Side-chain swaps in a minibinder against a DUF2004 protein

The target was a DUF2004 domain-containing protein from Clostridiaceae. Its site was a largely acidic surface of helices and loops, bordered by a tyrosine-rich strand.

Target sequence: MSYIFSGNRKVVDEDIKKIIQETTEFDVTTDISTRTKREDVLAFILQCDADALKQDIEAEDLEIDIESDEEAYISELMNKADEYAVEIEENLPEDLLAYYYAYEYDEDEGVIKTILVVSSDELGELKLREVGNRLITVVGD

The binder had 63 residues and met this site with two helices rich in lysine and arginine.

Starting sequence: QKLNFFQRRFILRQLIDYIQERRKKLRKIVKKVSGGTAKFLKRKFKKFVKFLFKEMKKYLRNN

This is the structural model for those sequences.
């Protein structure tokens, strides 16, 4: 069980997992908080079936087929996943910050993989983003 | 010239950052108004966000 404090309030990993379950199509697969080497950050690997995101893209009003440009299509899938950053932060308590980023399309598993890093707002957005970006290089290996 | 993979990712991230900053400002405004006005402004903001993502996707798909 991983946890952080925001002031006197204890925030546990299960609190974050519930928000993800309620606001996104992603599943929390791994708690990587210890890889941050910090006690003030929670960090997770999430994943979602790429087909679910493809269905969401196809259901939009835009009728643009980019099958001939695989790189652009993959960026669109990963961008669709990143749109959840808005929903996640909207549903977090106001005293918490989050950084959420799609870092990989795993073709073998057919999933989009993302990271989510959460802290109290006292840590600051710039530091939290720095922690998240460092984790992206670690998990993408 | 066609946008590459990283440019597409960066552009969307910039939009997300802009939306989050505007949401922080909206939170301050809704604390100062009636519950009915707050609900109206939040609904309009959600429509605005959907519009921004739609326009960004058109831009990315056309470049």
């Amino acid at each position: 069980m991983s946890y952080i404090f925001s002031g006197n309030r204890k925030v546990v990993d299960e609190d974050i997992k519930k928000i993800i379950q309620e606001t996104t199509e992603f599943d929390v697969t791994t708690d990587i908080s210890t890889r941050t080497k910090r006690e003030d950050v929670l960090a997770f690997i999430l994943q979602c079936d790429a087909d679910a995101l493809k269905q969401d893209i196809e259901a939009e009003d835009l009728e643009i087929d980019i099958e001939s440009d695989e790189e652009a299509y993959i960026s669109e899938l990963m961008n669709k996943a990143d749109e959840y950053a808005v929903e996640i932060e909207e549903n977090l308590p106001e005293d918490l910050l989050a950084y959420y980023y799609a870092y990989e399309y795993d073709e073998d598993e057919g999933v989009i993989k993302t990271i989510l890093v959460v802290s109290s707002d006292e840590l600051g957005e710039l530091k939290l983003r720095e922690v998240g970006n460092r984790l992206i290089t670690v998990v993408g290996d | 010239q066609k946008l590459n993979f990283f440019q597409r990712r960066f552009i969307l991230r910039q939009l997300i950052d802009y939306i989050q900053e505007r949401r922080k400002k909206l939170r301050k405004i809704v604390k100062k108004v009636s519950g009915g006005t707050a609900k109206f402004l939040k609904r309009k903001f959600k429509k605005f966000v959907k519009f921004l993502f739609k326009e960004m996707k058109k831009y990315l798909r056309n470049n």

Every structure and outcome here reflects a computed view of the interface, and none was measured in a lab.

The first candidate combined K57Y and N62K, and its predicted effect was to improve binding greatly over the start. K57 had formed salt bridges with target E60 and E83 but sat near the positive target K80. Tyrosine rested against K80 and E83 and hydrogen-bonded to the latter, plausibly replacing repulsion with packing. Binder position 62 made no lasting contact either way, though neither swap was tested alone. This became the current lead.

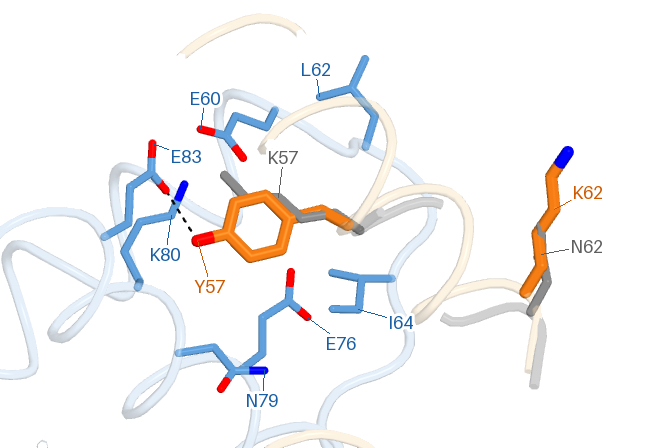
K57Y and N62K near target E60, K80 and E83, with old side chains gray, new ones orange and target residues blue. These views use one predicted model apiece and draw its polar contacts as dashes; the text goes by what most predictions agree on, which may be fewer bonds.

R9F with Y57D was predicted to be a strongly affinity-reducing change. R9, in the first helix, had paired with target D82 and hydrogen-bonded to N79 and the backbone of M78 and A102. Phenylalanine can do neither, and aspartate would face the acidic target E83. No reliable pose emerged, so these explanations remained inferences.

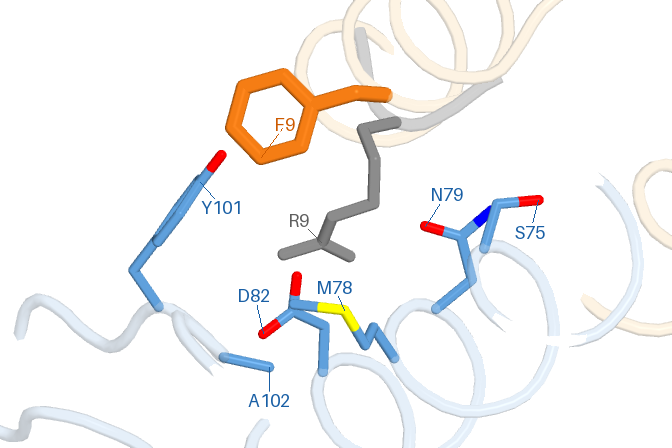
R9F laid onto the earlier pose, beside target M78, N79, D82 and A102.

Once K2H and R13M were introduced, the binder became weaker in the prediction. Histidine lost the salt bridge from the binder's opening loop to target D69. Methionine lay against target Y99 and Y101 but gave up arginine's bonds to D82 and the Y100 backbone. Nonpolar contact apparently did not repay these polar losses.

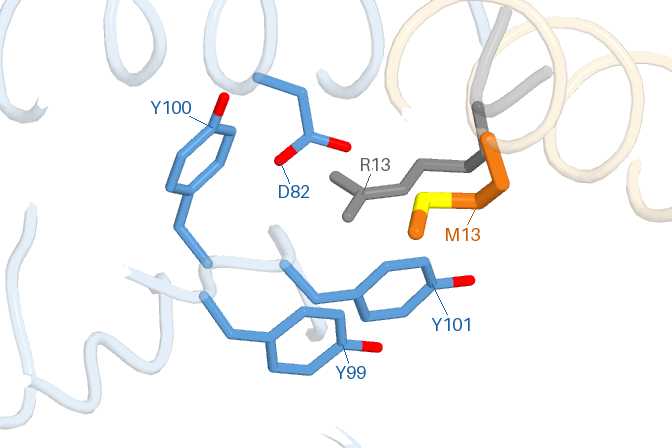
R13M among target D82, Y99, Y100 and Y101.

Introducing F5M and Y57N left predicted binding about the same. F5 had touched target E71, I74, S75 and M78, whereas methionine reached only S75. Asparagine lost tyrosine's packing but kept a hydrogen bond to target E83. The thinner contacts did not explain this tolerance, and the current lead stayed.

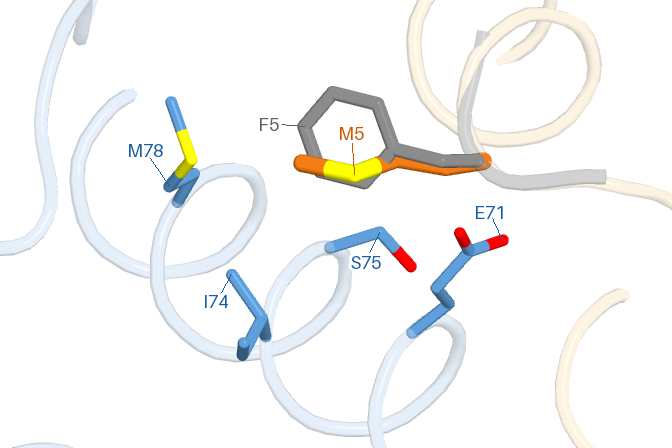
F5M beside target E71, I74, S75 and M78.

When I16L and F53Y were introduced, modelled binding weakened. I16 had nestled against target D82 and Y100, which leucine only grazed. On the binder's second helix, tyrosine kept contact with target E83 but lost V86. Both swaps were conservative, yet a shifted branch or an added hydroxyl may have spoiled the fit.

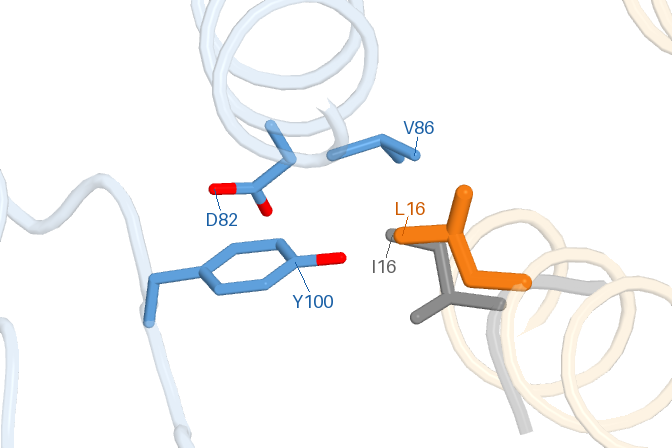
I16L near target D82, V86 and Y100.

What E21N and K24Y did to predicted binding was reduce it sharply. Both sat near target E125. Asparagine removed a like charge there, but tyrosine gave up the K24 salt bridge and merely brushed target L97, D121 and E125. The lost attraction probably outweighed any relief from repulsion.

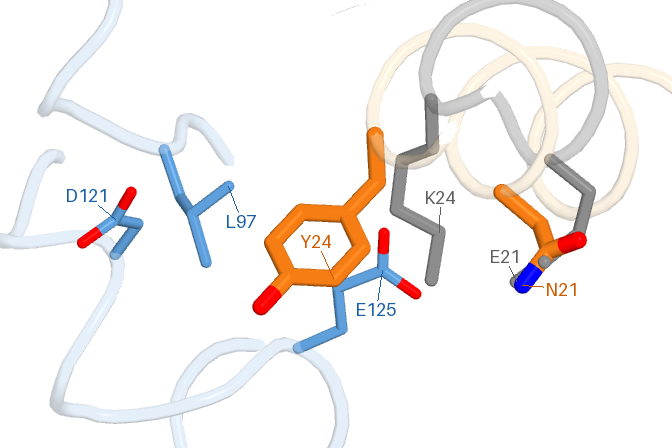
K24Y and E21N near target L97, D121 and E125.

The candidate with R8K and D17A was computed to be strongly affinity-reducing. R8 had lain along target A72 and S75, with a backbone hydrogen bond to N79, while lysine hardly reached that helix. Alanine removed the salt bridge to target R129, a positive residue in this acidic site. Either loss could have been responsible.

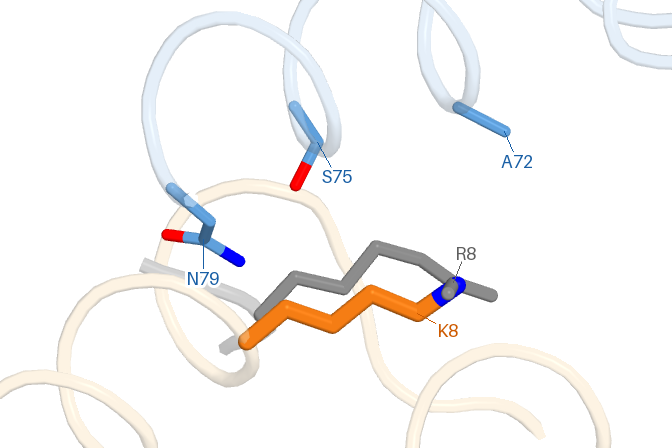
R8K beside target A72, S75 and N79.

With R8V and R61K in place, the design became a much weaker binder by prediction. It could not be placed with confidence, so its new contacts were unknown. Short, branched valine may have failed to cover target A72 and S75, and lysine may not have reproduced the R61 salt bridges to target E60 and E76.

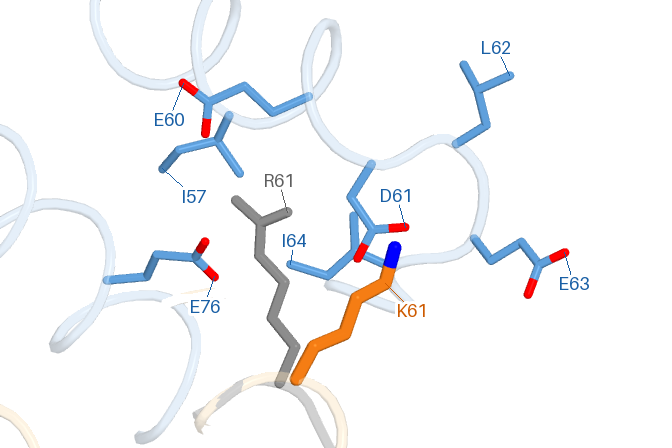
R61K laid onto the earlier pose, near target E60, L62, I64 and E76.

Introducing R13H and Q20K raised predicted binding. Histidine kept contact with target D82 and Y101, holding D82 by a hydrogen bond in place of a salt bridge. Q20 had hydrogen-bonded to target E89, whereas lysine stretched along E89 and Y100, bonded to the A98 backbone and paired with E125. That richer fit suggested lysine mattered, but the swaps were not separated. Both joined K57Y and N62K in the current lead.

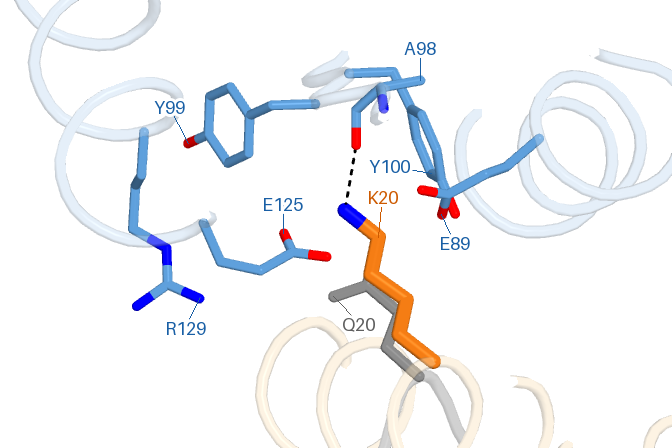
Q20K among target E89, A98, Y100 and E125.

When L12R and R23V went into this new lead, expected binding fell steeply, and no dependable pose remained. L12 had rested on target N79, where a long, charged arginine may have fitted poorly. Valine could not have replaced the salt bridges from R23 to target E89 and E90.

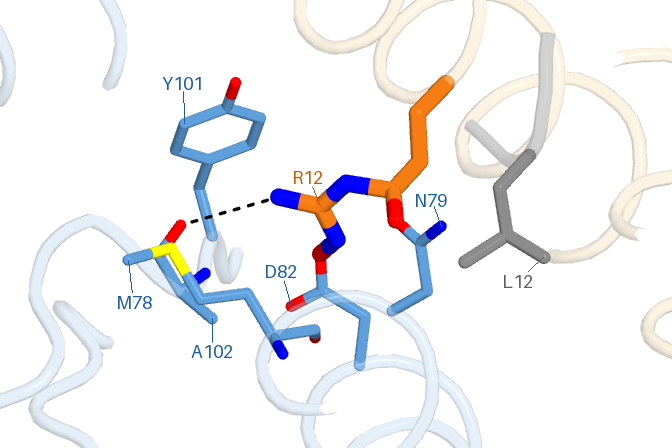
L12R near target M78, N79 and D82.

The modelled effect of I16L with R61W was to reduce binding greatly. Leucine kept target D82 but lost Y100. Tryptophan still lay against target L62 and I64, but dropped arginine's bond to the I64 backbone and exchanged the E76 salt bridge for a hydrogen bond. I16L had again appeared in a poorer candidate, though never alone.

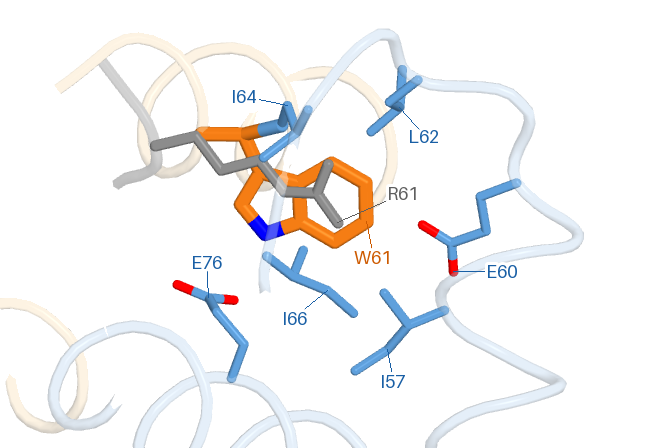
R61W among target I57, L62, I64 and E76.

R9K with K54A was a strongly affinity-reducing change in the prediction. Lysine retained the links to target D82, Y101 and A102 but lost S75, M78 and N79, suggesting that charge alone could not stand in for arginine's broad guanidinium group. Alanine also removed the contact between binder position 54 and target L62, so the cause could have been shared.

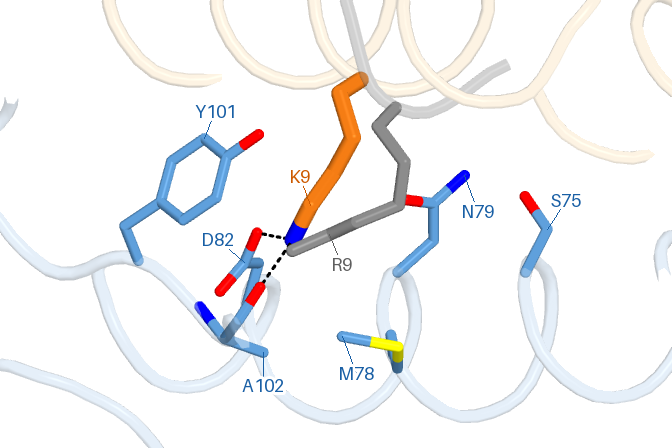
R9K among target S75, M78, N79, D82 and A102.

Once K20W and K54M were introduced, the binder was predicted to hold less tightly. Tryptophan hydrogen-bonded to target E89 and leaned on E125, but lacked lysine's salt bridge and its bond to the A98 backbone. Methionine touched target E60 instead of L62. Removing positive charges probably suited this acidic surface poorly.

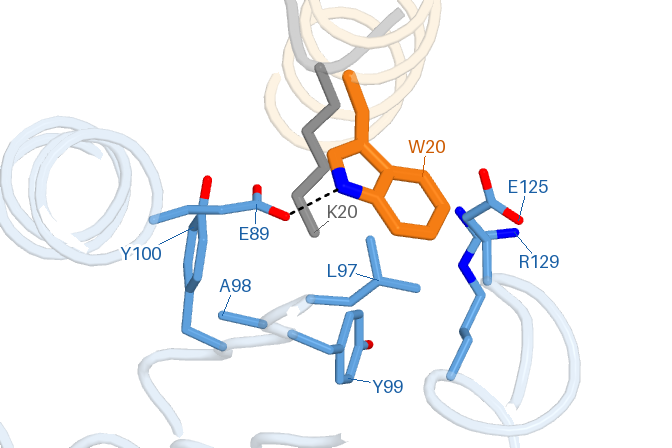
K20W near target E89, A98, Y100 and E125.

Introducing R8W and I16R lowered computed binding severely and left the pose uncertain. A bulky indole may not have followed the target helix at A72 and S75 as R8 had. Arginine at binder position 16 might have paired with target D82, but was perhaps too long for the space isoleucine had filled beside Y100.

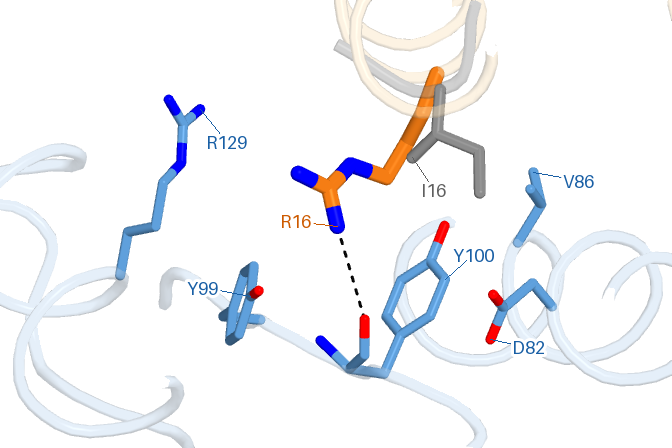
I16R near target D82, V86, Y100 and R129.

When F5N and K54A were introduced, predicted binding weakened greatly. Asparagine touched only target S75, alanine lost target L62, and binder R8 lost its packing against target A72 and S75. Methionine at position 5 had also reached only S75 without an overall penalty, so asparagine's polarity, the disturbance of R8 or K54A could have made the difference.

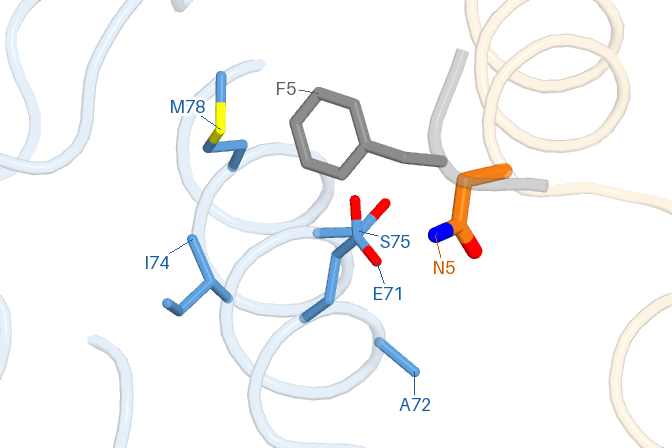
F5N beside target E71, I74, S75 and M78.

What R9T and R61W did to modelled binding was reduce it greatly. The binder shifted: threonine met target Y101 and N133, tryptophan moved to target E71, A72 and S75, and binder F5 relocated to target Y101 and I136. Threonine was probably too short to maintain arginine's network around target D82, though R61W may also have driven the move.

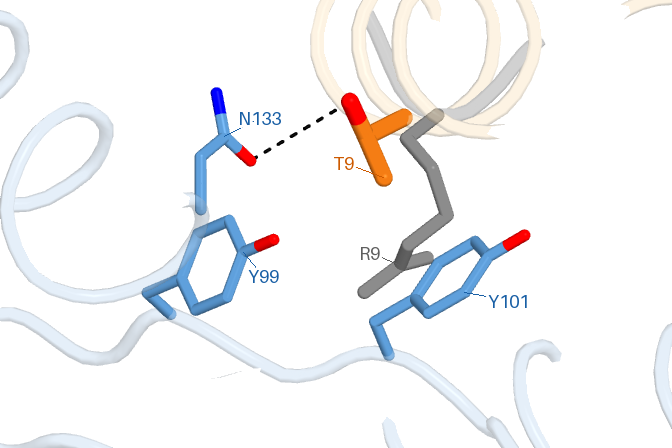
R9T with the old binder laid onto the new pose, near target Y99, Y101 and N133.

R23Q with R27M was predicted to cut affinity heavily. R23 had paired with target E89 and E90, while R27, a helical turn along, had touched target E94 and bonded to the E89 backbone. Neither neutral replacement held a stable contact, and the pose moved. These arginines had plausibly tethered that end of the first helix.

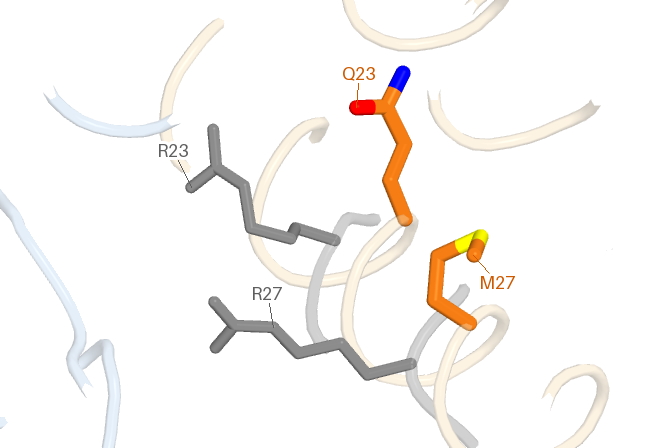
R27M and R23Q with the old binder laid onto the new pose and no target residue close enough to draw.

Once R8L and R9I were introduced, the design became a far weaker binder in the prediction, with no trustworthy pose. The arginines had together covered target A72, S75, M78, N79 and D82 and reached the strand at Y101 and A102. Shorter hydrocarbon side chains presumably lacked the reach and polar groups for that job.

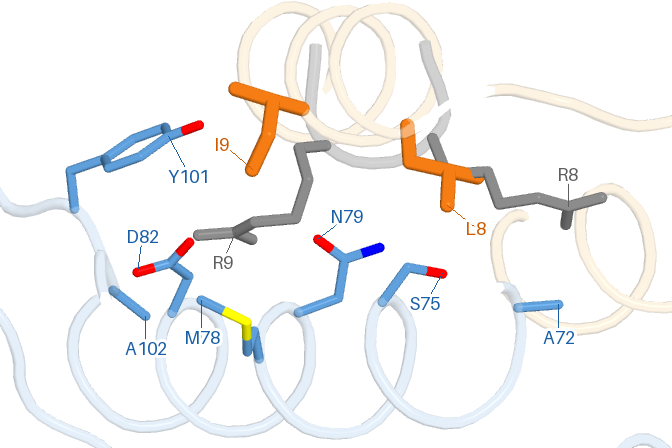
R9I and R8L laid onto the earlier pose, near target S75, N79, D82 and Y101.

The best design overall carried K57Y, N62K, R13H and Q20K. It was predicted to bind far better than the start, with a confidently modelled interface.

Final sequence: QKLNFFQRRFILHQLIDYIKERRKKLRKIVKKVSGGTAKFLKRKFKKFVKFLFKEMYKYLRKN

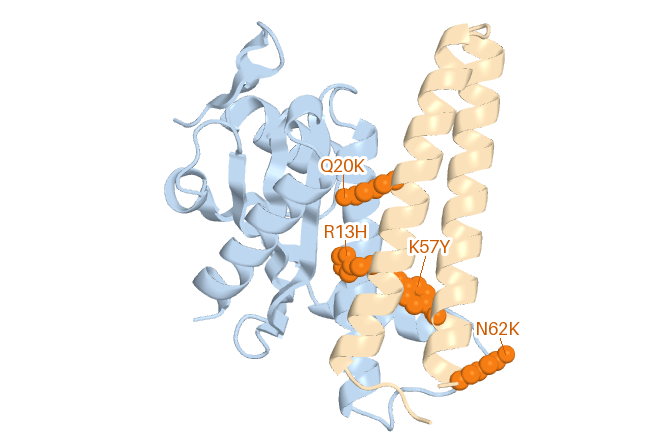
The whole final complex, with the target pale blue, the binder pale orange and side chains that differ from the start as orange spheres.

The predictions favored a positively charged binder whose side chains both packed and made polar bonds, although paired swaps left each position's share uncertain. On the first helix, they favored arginines at 8 and 9 along the target helix from A72 to D82, histidine at 13 bonding to target D82, and isoleucine at 16 beside target Y100. Position 5 appeared to accept a sizeable nonpolar side chain. Further along, they favored matched charges: binder D17 against target R129, lysines at 20 and 24 against target E125, and arginines at 23 and 27 near target E89, E90 and E94.

On the second helix, they favored a neutral hydrogen-bonding residue such as tyrosine at 57, beside target K80 and E83, along with binder F53, K54 and R61. They disfavored candidates that neutralized the charges at binder positions 17, 20, 23, 24 and 27, put tryptophan at 8, 20 or 61, put arginine at the nonpolar positions 12 and 16, or replaced the arginines at 8, 9 and 61, even with lysine.